Biochemist: The target is the putative catalytic core domain-containing protein of the MazG NTP pyrophosphohydrolase type from Candidatus Woesebacteria bacterium: MNNLQQIWEKQKSFQKNFFDPENISEEERIKLTKEYILSVHRELGEILNVIPWKLHRANTKEYNKEHVQEEIIDTFKFLLNICILQGLTPESFEELFYKKSEIVEKRYADEMGENSKQLKLPFIENE

The starting binder is a nanobody: DVQLVESGGGLVQPGGSLRLSCAASESISSIDVMAWYRQGPGEQRELVAVIFGSGVTLYADSVKGRFTISRDNAKNMVYLLMSNLRPEDTAVYYCNRFGKEPWGQGTQVTVSS

Where does it sit?

Structural biologist: On a mostly helical surface. The target offers a hydrophobic patch around Phe14, Phe18, Phe19 and Phe78, a helix bearing Glu35 and Arg42, and an acidic cluster of Glu43, Glu46, Glu71 and Asp74. All structures and outcomes here are computed, with no experiment behind them. Numbering is sequential along each chain and follows no antibody scheme.

Biochemist: Binder Ser54, in CDR2, hydrogen-bonds to target Glu35. Is Ser54→Ile likely to hurt?

Structural biologist: No, predicted binding stays about the same, so the start remains the current lead. Isoleucine rests against target Glu35 and Leu38, and the binder backbone at 54 to 56 bonds to Glu35, perhaps compensating for the missing hydroxyl.

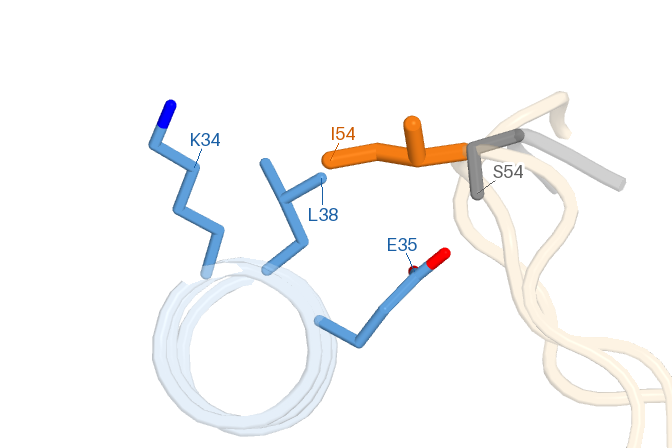
Ser54→Ile near target Glu35 and Leu38, with the old side chain gray, the new one orange and target residues blue. Throughout, dashed lines are the polar contacts of just the one model drawn; the text counts only contacts that most of the models share.

Biochemist: Binder Leu58 touches target Phe18 and Phe19, while Arg97 in CDR3 salt-bridges target Glu46. Is binding lost with Leu58→Arg + Arg97→Lys?

Structural biologist: It is predicted to decline. No reliable pose emerges, but a charge on the aromatic patch or lysine's shorter reach could be responsible.

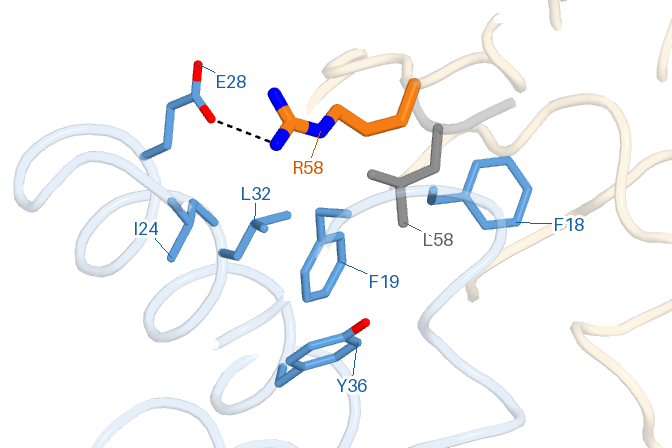
Leu58→Arg near target Phe18, Phe19 and Leu32.

Biochemist: Asp32, in CDR1, salt-bridges target Arg42. Does Asp32→Glu retain, exceed or fall short of the current lead's binding?

Structural biologist: It retains it in the prediction and is not adopted. Glutamate makes the same bridge, so extra length seems to add little.

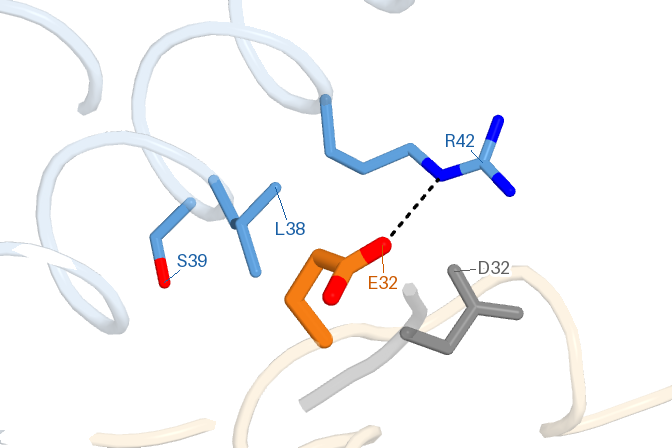
Asp32→Glu near target Leu38, Ser39 and Arg42.

Biochemist: Binder Tyr59 only grazes target Asn17 and Phe18. Would changing it along with that bridging aspartate, Asp32→His + Tyr59→Leu, hurt?

Structural biologist: No, it is predicted to help, and this becomes the current lead. His32 hydrogen-bonds to target Glu35's side chain and backbone and lies against Leu38, Ser39 and Arg42. Binder Ser30 gains a backbone bond to target Arg42, and binder Ala60 meets Phe18. Leu59 stays peripheral, which suggests histidine matters more, though this pair cannot establish that.

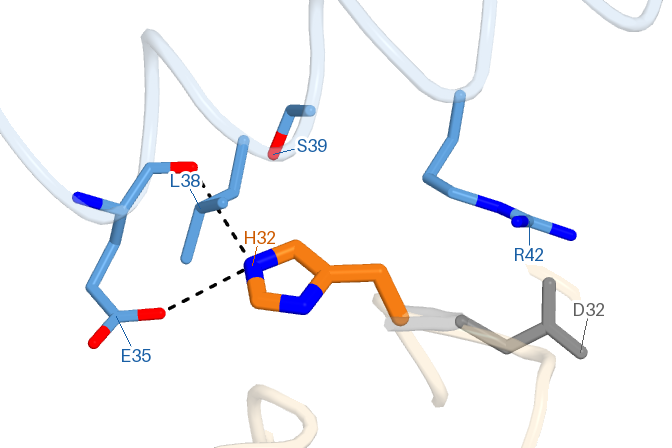
Asp32→His near target Glu35, Leu38, Ser39 and Arg42.

Biochemist: Binder Leu58 now contacts target Phe18, Phe19 and Leu32, with binder Leu59 at the margin. Does Leu58→Tyr + Leu59→Arg cost binding?

Structural biologist: Yes, modelled binding declines. Tyr58 misses target Phe19 and, despite some new packing elsewhere, the binder's framework loses contacts with target Phe14 and Phe18. The larger ring may fit this patch less well.

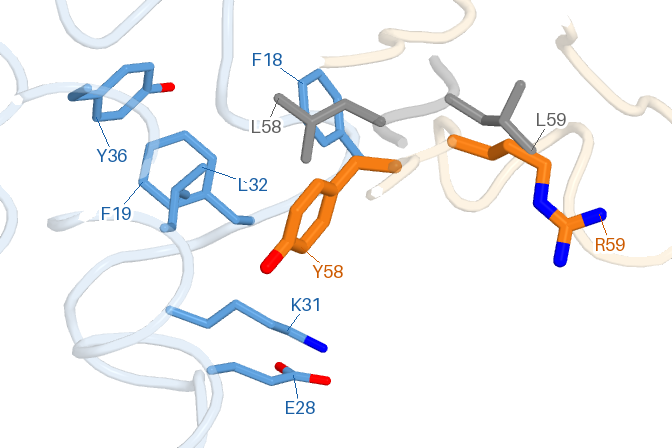
Leu58→Tyr + Leu59→Arg near target Phe18, Phe19 and Leu32.

Biochemist: At those same leucines, how does Leu58→Trp + Leu59→Ile compare with the current lead?

Structural biologist: It is predicted to fall far short. Without a dependable pose, I can only suspect that tryptophan is too bulky.

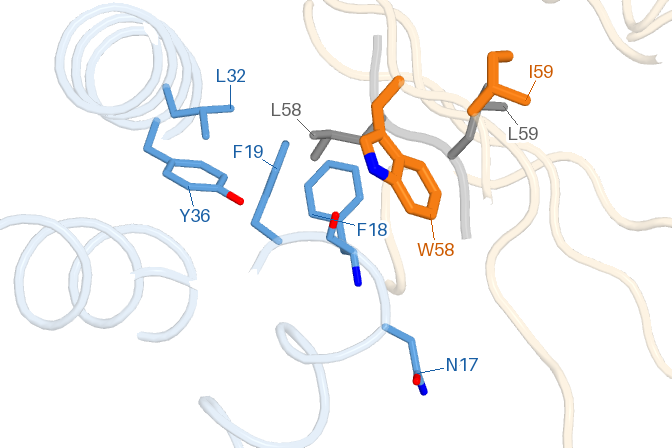
Leu58→Trp + Leu59→Ile near target Asn17, Phe18 and Phe19.

Biochemist: Binder Val56 touches target Lys31 and Glu35, and Phe98 in CDR3 touches target Phe14 and Phe78. Is Val56→Leu + Phe98→Trp likely to hurt?

Structural biologist: No, expected binding is similar, and the current lead stands. Leu56 trades target Lys31 for Leu32, while Trp98 keeps both aromatic partners. The added bulk apparently buys nothing.

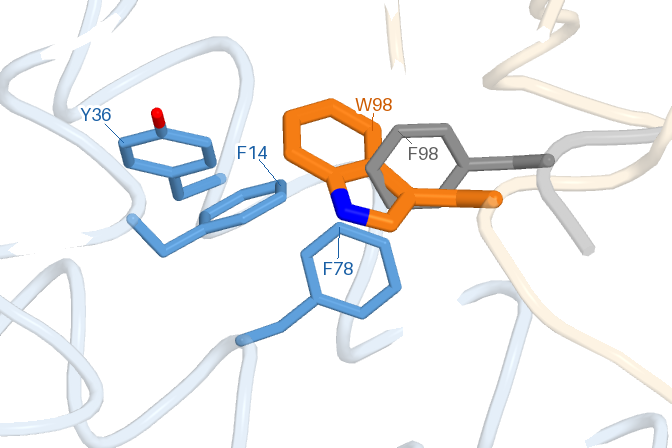
Phe98→Trp near target Phe14, Tyr36 and Phe78.

Biochemist: Phe52, in CDR2, leans on target Glu35, while binder Leu59 brushes Asn17 and Phe18. Is binding lost with Phe52→Leu + Leu59→Tyr?

Structural biologist: Yes, predicted binding drops sharply, leaving no trustworthy pose. The starting design accommodates Tyr59, so losing the broad ring at 52 is the likelier cause.

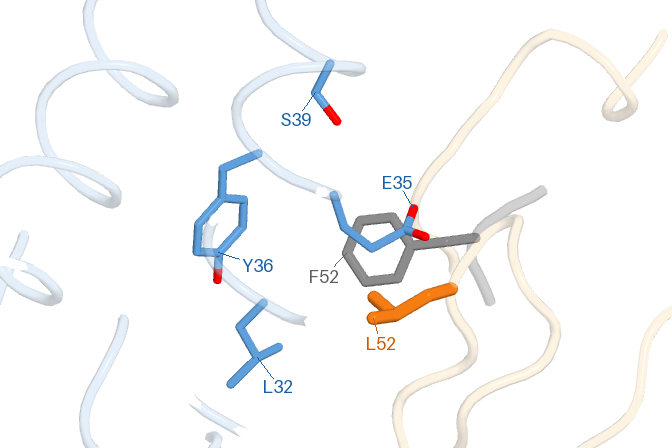
Phe52→Leu near target Glu35 and Tyr36.

Biochemist: Binder Phe98 sits against target Phe14 and Phe78. Does Phe98→Asn match, beat or trail the current lead?

Structural biologist: It beats it in the prediction and takes its place. Asn98 still touches target Phe78 and exchanges Phe14 packing for a hydrogen bond to Glu43. A small amide plausibly suits this border between aromatic and acidic surfaces.

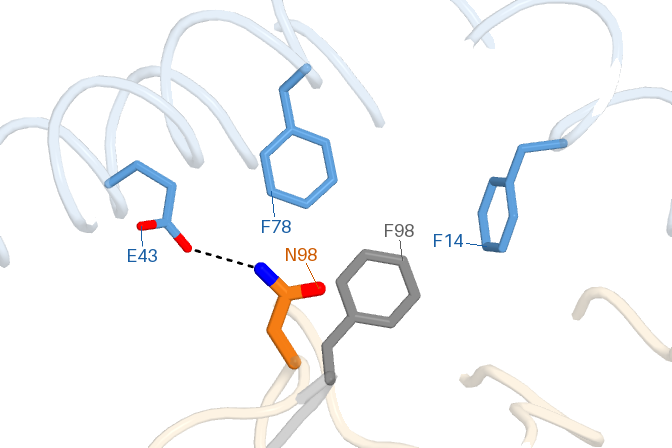
Phe98→Asn near target Phe14, Glu43 and Phe78.

Biochemist: Binder Val56 still contacts target Lys31 and Glu35, and binder Leu59 remains marginal. Would Val56→Phe + Leu59→Tyr hurt?

Structural biologist: Yes, it is expected to. Phe56 adds target Leu32 and Tyr59 stays marginal, so the contacts do not explain the decline.

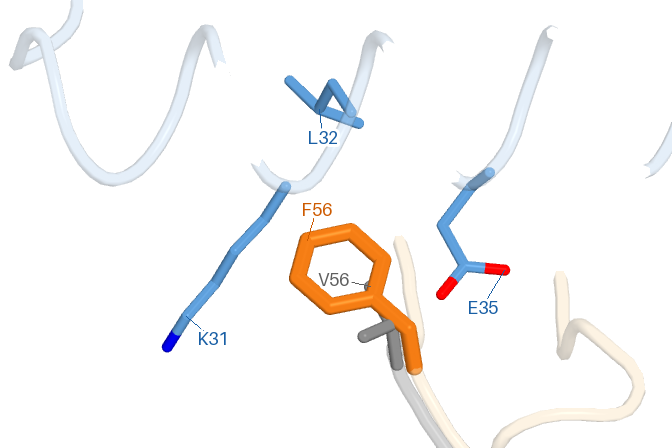
Val56→Phe near target Lys31, Leu32 and Glu35.

Biochemist: Binder Ser30 bonds through its backbone to target Arg42, and binder His32 bonds to Glu35. Does binding suffer with Ser30→Asp + His32→Phe?

Structural biologist: Yes, the predicted loss is large. Asp30 scarcely reaches target Arg42, and Phe32 touches only that residue. Phenylalanine cannot reproduce histidine's hydrogen bonds, which probably contributes.

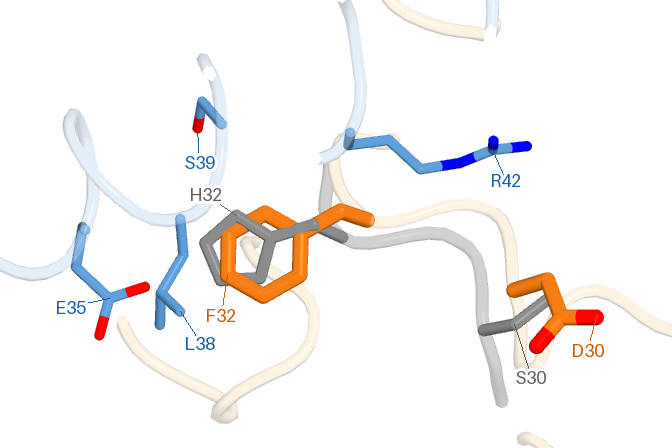
Ser30→Asp + His32→Phe near target Glu35 and Arg42.

Biochemist: With binder Ser30 on target Arg42 and binder Arg97 on target Glu46, does Ser30→Thr + Arg97→Val retain, exceed or fall short of the current lead's binding?

Structural biologist: It falls short in the model. Thr30 keeps the backbone bond, but Val97 makes no stable contact, and binder Lys100 loses target Asp74. The missing salt bridges are the likely cost.

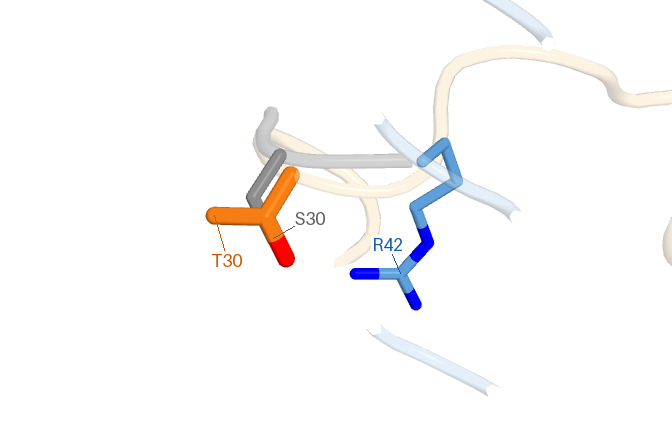
Ser30→Thr near target Arg42.

Biochemist: Binder His32 spans target Glu35, Leu38, Ser39 and Arg42. Is reverting it alone, His32→Asp, likely to hurt?

Structural biologist: Yes, predicted binding is far weaker. Aspartate bonds to target Ser39 but puts negative charge beside Glu35, and binder Ser30 loses its bond to Arg42. This isolates histidine's value, probably as a hydrogen-bond donor where aspartate is repelled.

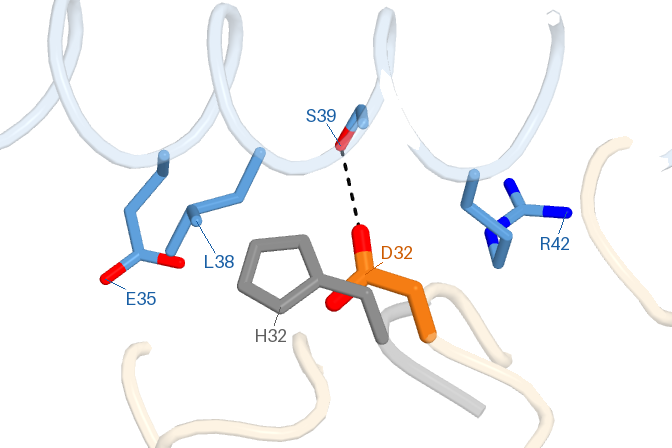
His32→Asp near target Glu35, Ser39 and Arg42.

Biochemist: Binder Phe52 and Ser54 both contact target Glu35. Is binding lost with Phe52→Leu + Ser54→Ala?

Structural biologist: Yes, computed binding falls steeply, with no credible pose. Both mutants carrying Leu52 fare badly, pointing to the ring, although neither changes it alone.

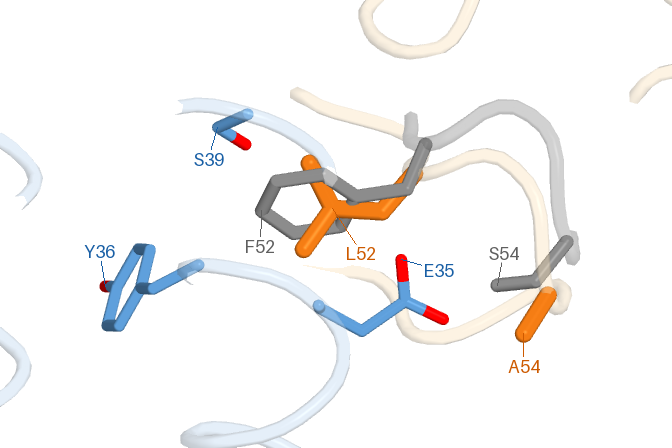
Phe52→Leu + Ser54→Ala near target Glu35, Tyr36 and Ser39.

Biochemist: Val33, in CDR1, hardly reaches target Ser39 and Phe78, and binder Ser54 bonds to Glu35. Where does Val33→Met + Ser54→Gly stand against the current lead?

Structural biologist: It exceeds it in predicted binding and is carried forward. Met33 settles against target Phe78, and Gly54 bonds to Glu35 through its backbone. Target Arg42 gains a salt bridge from binder Glu26 and another hydrogen bond from binder Ser30. Methionine's reach and glycine's flexibility could each contribute.

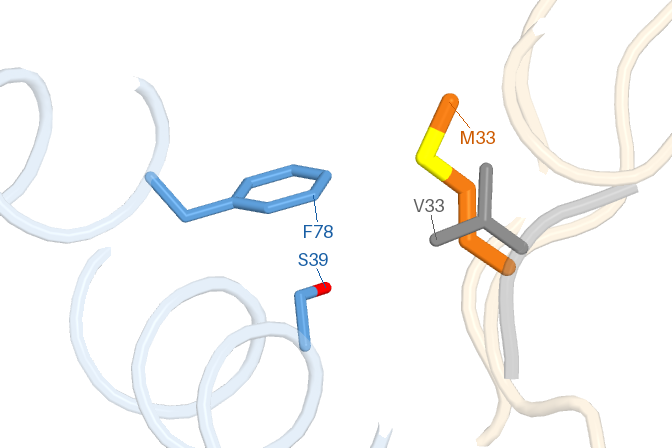
Val33→Met near target Ser39 and Phe78.

Biochemist: Lys100, in CDR3, salt-bridges target Glu43, Glu71 and Asp74. Would Lys100→Trp hurt?

Structural biologist: Yes, severely, by the prediction. Tryptophan touches target Glu70 and hydrogen-bonds to Asp74, but all three bridges vanish, along with some CDR1 and CDR2 bonds. This cluster appears to need a positive charge.

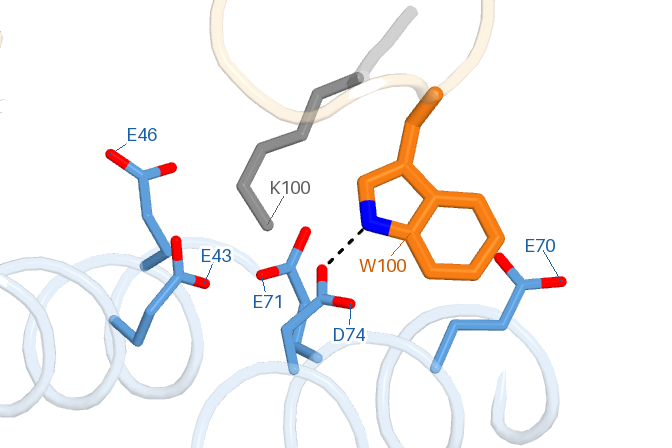
Lys100→Trp near target Glu43, Glu70, Glu71 and Asp74.

Biochemist: Gly53, in CDR2, just skims target Glu35. Does Gly53→Val cost binding?

Structural biologist: Yes, modelled binding declines greatly. Valine reaches target Leu38, but binder His32 shifts its contacts, losing Glu35's backbone, and target Arg42 loses two interactions. A side chain here probably crowds CDR1.

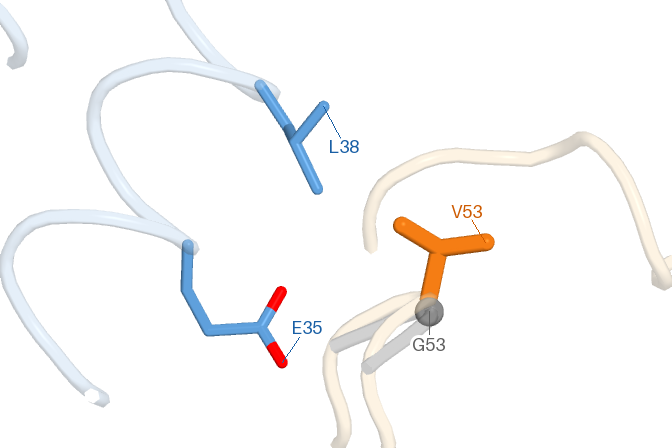
Gly53→Val near target Glu35 and Leu38.

Biochemist: Binder Ser30 hydrogen-bonds to target Arg42, and binder Leu58 covers Phe18, Phe19 and Leu32. Does Ser30→Gly + Leu58→Tyr match, beat or trail the current lead?

Structural biologist: It is predicted to trail far behind, with no convincing pose. Glycine removes a bonding hydroxyl and tyrosine may again fit poorly, but their effects cannot be separated.

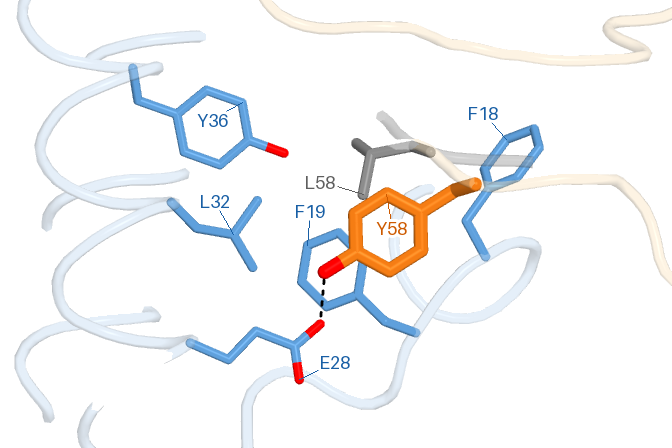
Leu58→Tyr near target Phe18, Phe19 and Leu32.

Biochemist: Which design comes out best overall?

Structural biologist: The one carrying Asp32→His + Val33→Met + Ser54→Gly + Tyr59→Leu + Phe98→Asn, with a confidently modelled interface and far better predicted binding than the start: DVQLVESGGGLVQPGGSLRLSCAASESISSIHMMAWYRQGPGEQRELVAVIFGGGVTLLADSVKGRFTISRDNAKNMVYLLMSNLRPEDTAVYYCNRNGKEPWGQGTQVTVSS

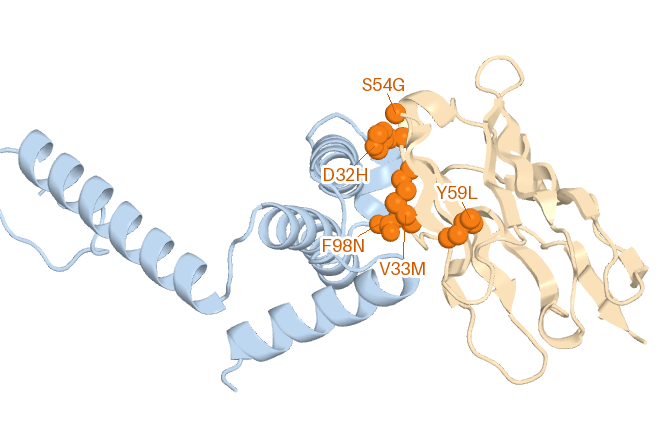
The final complex, with the target pale blue, the binder pale orange and side chains that differ from the start as orange spheres.

Biochemist: What does this target want from a binder?

Structural biologist: The predictions favor hydrogen bonds around target Glu35, supplied by binder His32 and the backbone at 54 to 56, with binder Phe52 alongside. Binder Glu26 and Ser30 hold target Arg42, while positive Lys100 and Arg97 in CDR3 answer the acidic cluster. On the hydrophobic patch, they favor binder Leu58 and framework Leu47, with flexible Met33 and small, polar Asn98 beside target Phe78.

They argue most directly against aspartate at binder position 32, valine at 53 and tryptophan in place of Lys100. Paired substitutions also warn against phenylalanine at 32, leucine at 52, valine at 97, and aromatic or charged residues at 58.